# Shaping a nanobody against a putative secreted protein from Pseudonocardiaceae

The starting design is a nanobody (VHH) of 113 residues that sits across a helix and a neighbouring loop of its target, a putative secreted protein from Pseudonocardiaceae. All structures and binding effects described here are computed, not measured.

Target sequence: MTTLRTALAVVLTSLALLAGANTAQAAINAPAVTDDYLFSKSLAQFSSIRSGSPYADQLDWSSDGCSWSPDNPFGFKFLPACHRHDFGYRNYKRQARFNETSRLRIDDNFKSDLYHQCAGNWACNRTADLYYEAVRKFGAS

Starting design: QVQLQESGGGLVQPGGSLRLSCAASGTILSLNVNGWYRQAPGKERELVASIFPSGATVYAESVEGRFTISRDNVKNTLYLQMNSLKPEDTAMYYCRDYITKSWGQGTQVTVSS

This is the structural model for those sequences.
Amino acid sequence: MTTLRTALAVVLTSLALLAGANTAQAAINAPAVTDDYLFSKSLAQFSSIRSGSPYADQLDWSSDGCSWSPDNPFGFKFLPACHRHDFGYRNYKRQARFNETSRLRIDDNFKSDLYHQCAGNWACNRTADLYYEAVRKFGAS
Amino acid sequence: QVQLQESGGGLVQPGGSLRLSCAASGTILSLNVNGWYRQAPGKERELVASIFPSGATVYAESVEGRFTISRDNVKNTLYLQMNSLKPEDTAMYYCRDYITKSWGQGTQVTVSS
């Protein structure tokens, strides 16, 4: 009697824990949220949002850094811009919105982010121009 | 299979010169972004120089005017010409191809009096 009741309680407790662990996030308008994060947020705001990776079941937050170039060349803080650029590419691909027109828009936003990180430093701006060259040349694949 | 192999390191006195080579197979270096990194004992690996497909180059401030990155497209080889070497240039030097994300094994440069 006692052994059977204990076994049933363990099974019910395990099922309740599994049910609680399956809470899903609410569905979002993924294209609209993607575009807000890409084009309406500052790079600093984007980086703060990215640290929490909201809606991870619906948005792709993965990044390989500055894919075709060094991440933070010579101490210039380019990695956050590369994170946003990867976010744009990966989510536009996921949403079937990736084409040469949208790629250009994402790449132009990337250049703007890099210039912002440079704060007017001419050597940094020259390096940013080369990073833009790299994404234009290699990003279509 | 992409392979990068560095050579040309060695022991040199301050003010001397060395030319590092990075021979590549399985990729065409001139189509890619390539770079030289170095790592001194107890330090993080740092970017020294990069060369882009256009031929444009960028350098760390500490080596500007002393080091020159270049490629020989016929030999498919990346170079680093290092002049006016200083003790602080002592490090293991690595080449990288950013498109294939490949590293070489490294070549040691030691600058000592």

Residues are numbered sequentially along each chain, not by an antibody scheme. The binder's CDR2 faces the helix: F52 lies against target L130 and Y131, P53 against target K137 and F138, and A56 against target L130, while S54 hydrogen-bonds to target E133.

On the loop side, binder L47, V58 and A60 gather around target F74. In CDR3, Y98 covers target W68, S69 and P70, I99 meets target W68 and F138, and K101 forms a salt bridge with target D64.

## Trial 1: I99T

The likely effect of I99T is that binding gets much weaker. Binder I99 rests on the rings of target W68 and F138, and the smaller, more polar threonine presumably suits them less well. The variant cannot be placed reliably on the target, so its contacts are unknown. The starting design is kept.

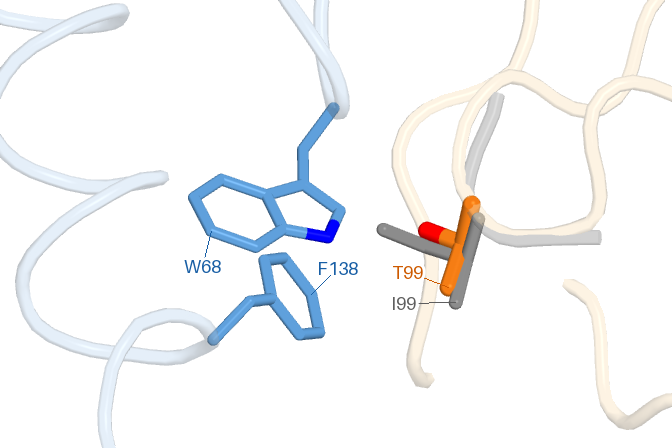
I99T laid onto the earlier pose, with the old side chain gray, the new one orange, and target W68 and F138 blue. The close-ups each come from a single predicted structure, whose polar contacts are dashed; the description keeps to bonds found in a majority of the models.

## Trial 2: L31F and S54Y

The binder is altered by L31F in CDR1 and S54Y in CDR2. Its predicted grip is thereby greatly loosened. Binder L31 only grazes target K137 and F138, while S54 hydrogen-bonds to target E133. The larger rings may crowd the helix or cost that bond, but no dependable pose emerges and neither substitution can be blamed alone. Both are dropped.

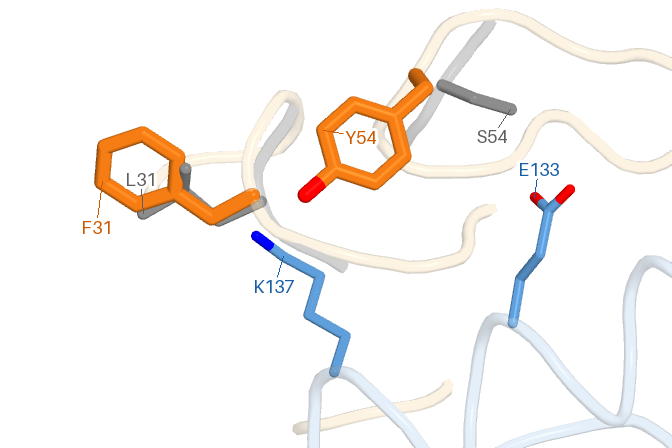
S54Y and L31F with target E133 and K137.

## Trial 3: Y98L and K101A

For the variant with Y98L and K101A, binding probably deteriorates sharply. CDR3 loses both the ring that covers target W68, S69 and P70 and the charge that pairs with target D64. Either loss could matter, and the variant's position on the target is uncertain. The starting design stays.

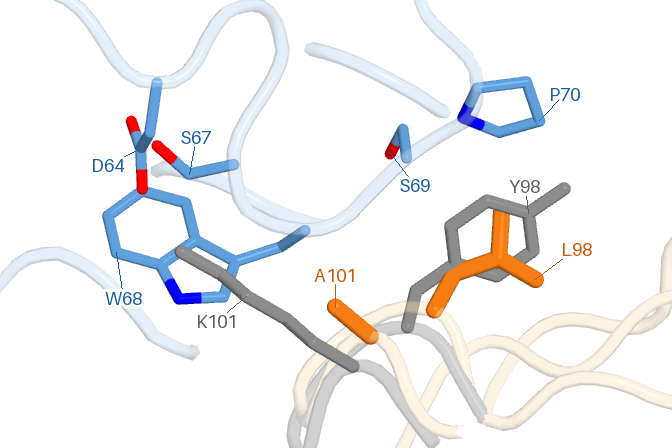
Y98L and K101A laid onto the earlier pose, with target D64, S67, W68, S69 and P70.

## Trial 4: L31E

With L31E, the binder likely ranks above the best design so far. Glutamate, like leucine, only brushes target K137 and F138, so the contacts do not explain the gain. A negative charge may suit this edge of the interface because the target lysine is nearby. L31E is carried forward.

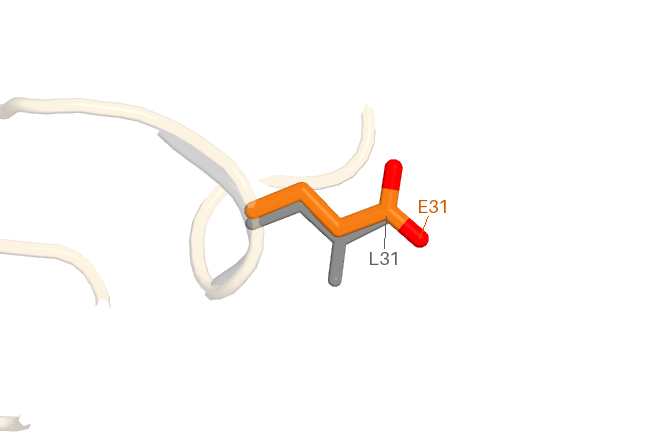
L31E, with no target residue close enough to be drawn.

## Trial 5: F52V

The expected effect of F52V is much weaker binding. In the best design so far, binder F52 spans target L130, Y131 and A134, whereas valine reaches only L130. Binder V58 picks up target T127, but this apparently cannot replace the ring's broad coverage of the helix. F52 is retained.

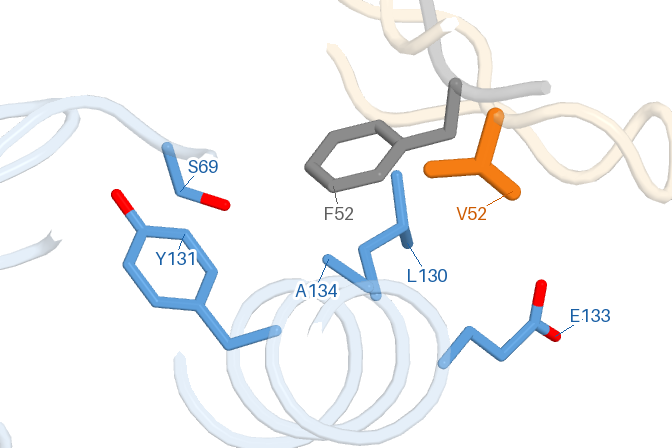
F52V with target S69, L130, Y131, E133 and A134.

## Trial 6: V58L

The binder is altered by V58L, and its modelled grip stays about as it was. Valine at this CDR2 position touches target F74, and the longer leucine also reaches target T127 and L130. There seems to be room for either, and added contact need not bring a better prediction. V58 is kept.

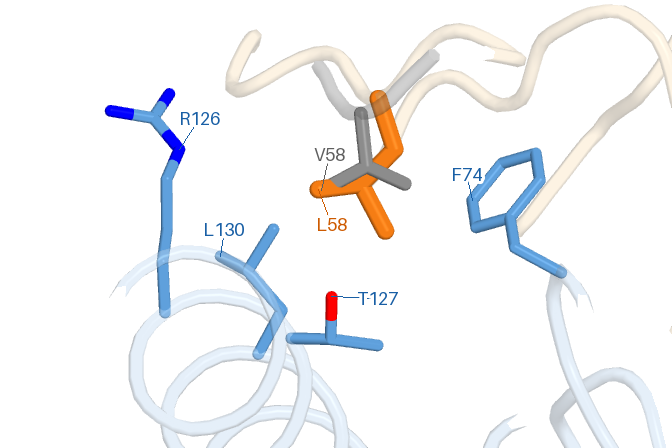
V58L with target F74, R126, T127 and L130.

## Trial 7: I28T and F52Y

For the variant with I28T and F52Y, binding probably improves. Binder position 28, in CDR1, has no lasting contact with the target before or after. Binder Y52 keeps a ring against target L130 and adds a hydrogen bond to target S69, while binder S54 gains a backbone hydrogen bond to target E133.

The tyrosine hydroxyl is a plausible cause, since it lets one side chain engage both helix and loop, but the substitutions are not tested separately. Both are carried forward.

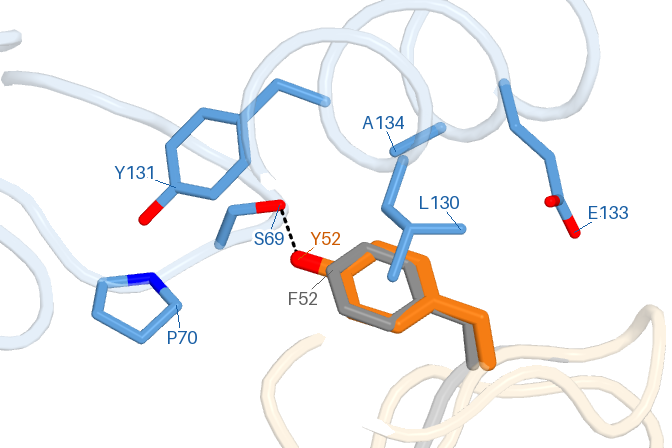
F52Y with target S69, P70, L130, Y131, E133 and A134.

## Trial 8: Y59W

With Y59W, the nanobody likely outranks the best design so far as a binder. Tyrosine at this CDR2 position skims target F74, and tryptophan skims both F74 and R126. The clearer change is next door, where binder V58 now rests on target R126 and T127. The larger ring may therefore act indirectly, by adjusting how this stretch sits. Y59W is adopted.

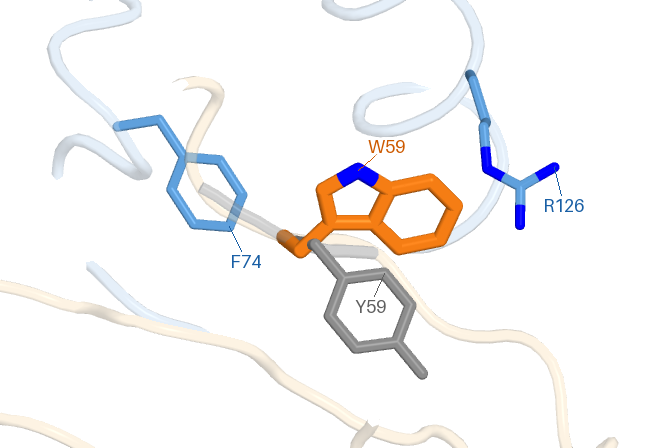
Y59W with target F74 and R126.

## Trial 9: W59Y and I99T

The likely effect of W59Y with I99T is that binding gets weaker. With tyrosine restored, binder V58 loses target R126 and T127, which supports an indirect role for W59. Binder T99 still lies on target W68 and F138, so threonine can occupy this site in a background that has changed since trial 1. Its share of the decline is unclear. Neither substitution is kept.

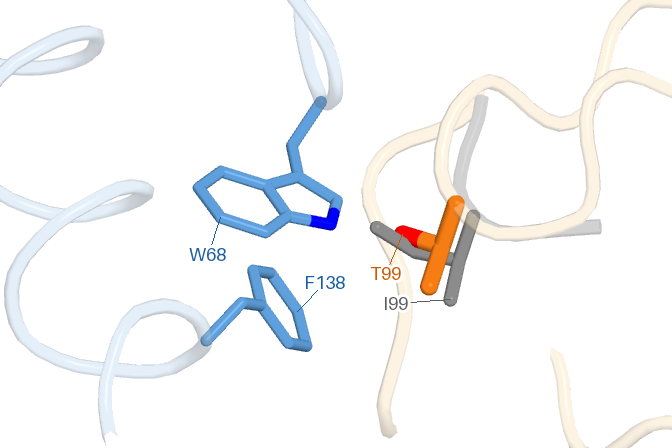
I99T with target W68 and F138.

## Trial 10: Y52L

The binder is altered by Y52L, and its computed grip loosens greatly. Binder Y52 hydrogen-bonds to target S69 and lies against L130 and A134, while the leucine variant finds no convincing pose. Leucine has neither the hydroxyl nor the flat ring, which suggests that hydrophobicity alone is insufficient here. Y52 stays.

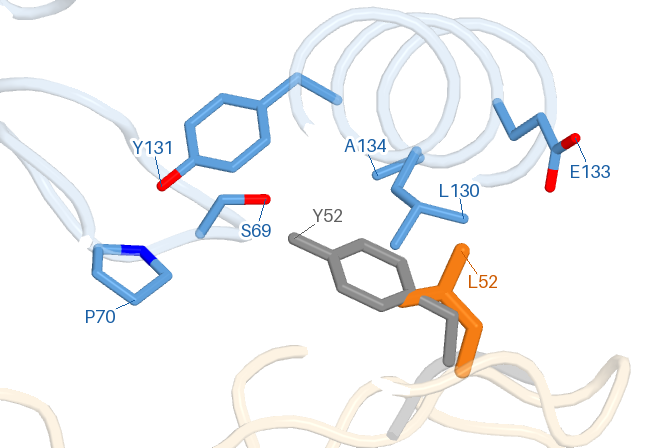
Y52L with target S69, P70, L130, Y131, E133 and A134.

## Trial 11: Y98F

For the Y98F variant, binding probably persists nearly unchanged. Phenylalanine covers target W68, S69 and P70 just as tyrosine does, so the ring appears to do the work and the hydroxyl seems dispensable. The best design so far keeps Y98.

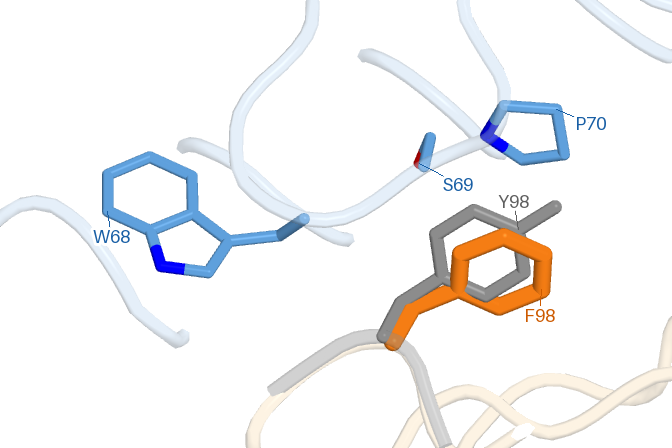
Y98F with target W68, S69 and P70.

## Trial 12: Y98R

With Y98R, the binder likely ranks far below the best design so far. Arginine keeps target W68 but leaves S69 and P70, instead lying against target F138 and hydrogen-bonding to its backbone.

The whole pose shifts. Binder V33 gains target W68 and F138, binder L47 trades target P73 and F74 for W68, and binder P53 loses target K137. A flexible, charged side chain apparently cannot seat the binder on the loop as a ring does. Y98R is discarded.

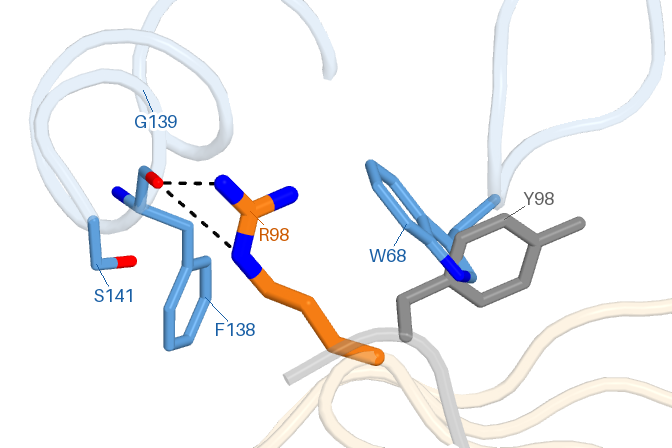
Y98R, with the old binder laid onto the new pose beside target W68, F138, G139 and S141.

## Trial 13: A56G

The predicted effect of A56G is stronger binding. Binder A56 presses on target L130, whereas glycine only brushes target R126 and L130, so direct contact does not account for the gain. Removing the methyl group may relieve crowding or let CDR2 adopt a more comfortable backbone shape. A56G is carried forward.

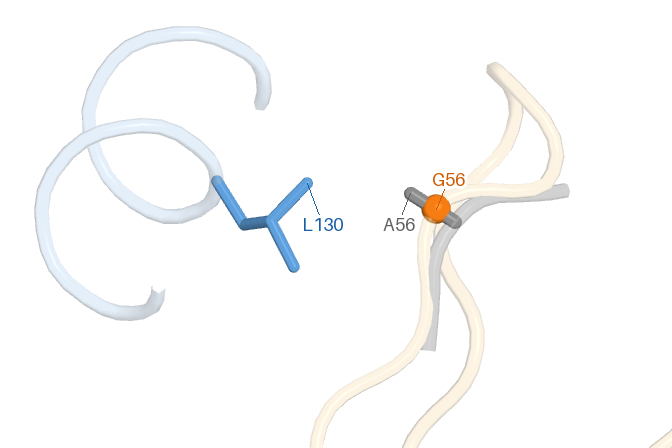
A56G with target L130.

## Trial 14: T57F and I99W

The binder is altered by T57F and I99W. Its grip is thereby expected to loosen severely. Beforehand, binder T57 makes a backbone hydrogen bond to target R126, and I99 fits against target W68 and F138. Afterwards, no trustworthy pose is found. Added bulk could disturb either CDR2 or CDR3, and the effects cannot be separated. Both substitutions are dropped.

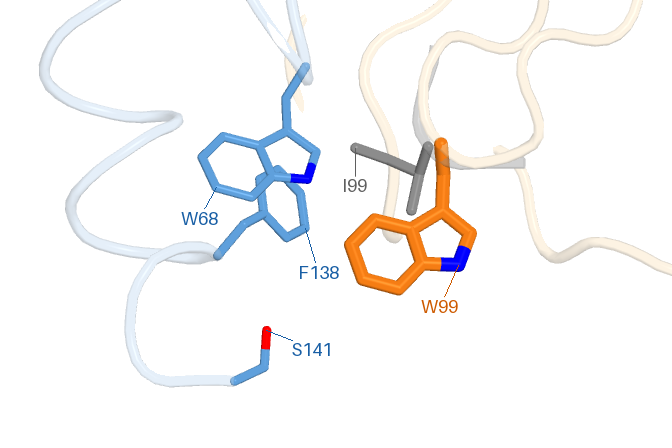
I99W with target W68, F138 and S141.

## Trial 15: Y52N

For the Y52N variant, binding probably deteriorates greatly. Binder Y52 bonds to target S69 while covering L130, Y131 and A134, and with asparagine the binder's placement becomes uncertain. Asparagine can form hydrogen bonds but presumably lacks the reach and nonpolar surface needed here. Y52 is retained.

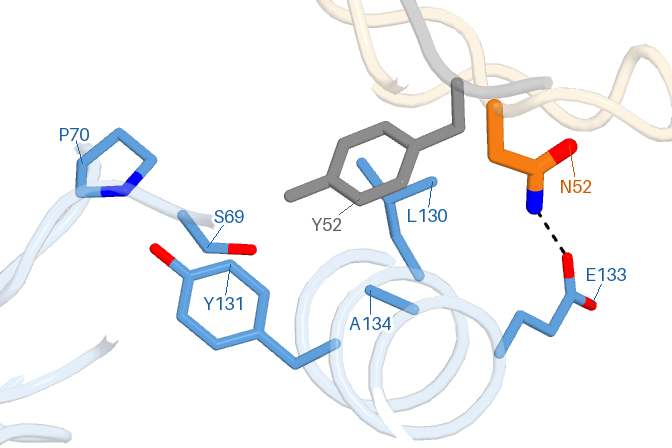
Y52N with target S69, P70, L130, Y131, E133 and A134.

## The final design and what the target wants

The best design overall comes from trial 13 and carries I28T, L31E, F52Y, A56G and Y59W. It is predicted to bind far better than the start, and its interface is modelled with confidence.

Final design: QVQLQESGGGLVQPGGSLRLSCAASGTTLSENVNGWYRQAPGKERELVASIYPSGGTVWAESVEGRFTISRDNVKNTLYLQMNSLKPEDTAMYYCRDYITKSWGQGTQVTVSS

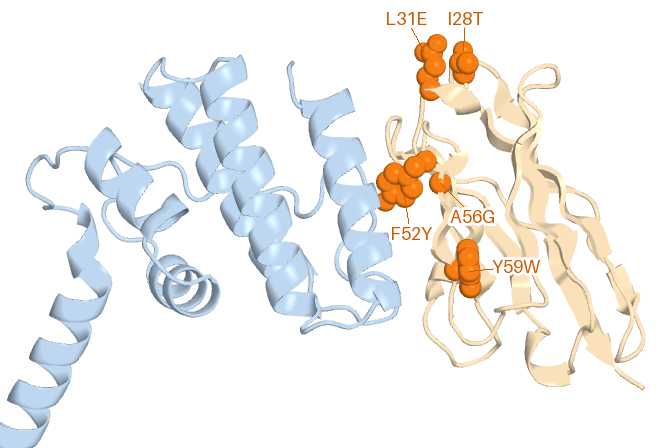
The final complex, with the target pale blue, the binder pale orange, and side chains that differ from the start as orange spheres.

The predictions favor aromatic rings at binder positions 52 and 98. Tyrosine at 52 covers target L130, Y131 and A134 while bonding to S69, and either tyrosine or phenylalanine at 98 covers target W68, S69 and P70. At binder position 99, isoleucine is the best supported partner for target W68 and F138.

Around these, binder L47, V58 and A60 supply nonpolar contact with target F74, with leucine about as good at 58. Binder P53 rests on target K137 and F138, and binder S54, T57 and K101 hydrogen-bond to target E133, R126 and the S67 backbone respectively, although their individual importance is untested. At the margins, the predictions favor binder E31, G56 and W59, despite their light contact.

They disfavor valine, leucine or asparagine at binder position 52, arginine at 98 and threonine at 99. The pairs L31F with S54Y, Y98L with K101A, and T57F with I99W also fare poorly. Overall, the predictions favor a binder that keeps its central rings and I99 and is refined at the edges of the interface.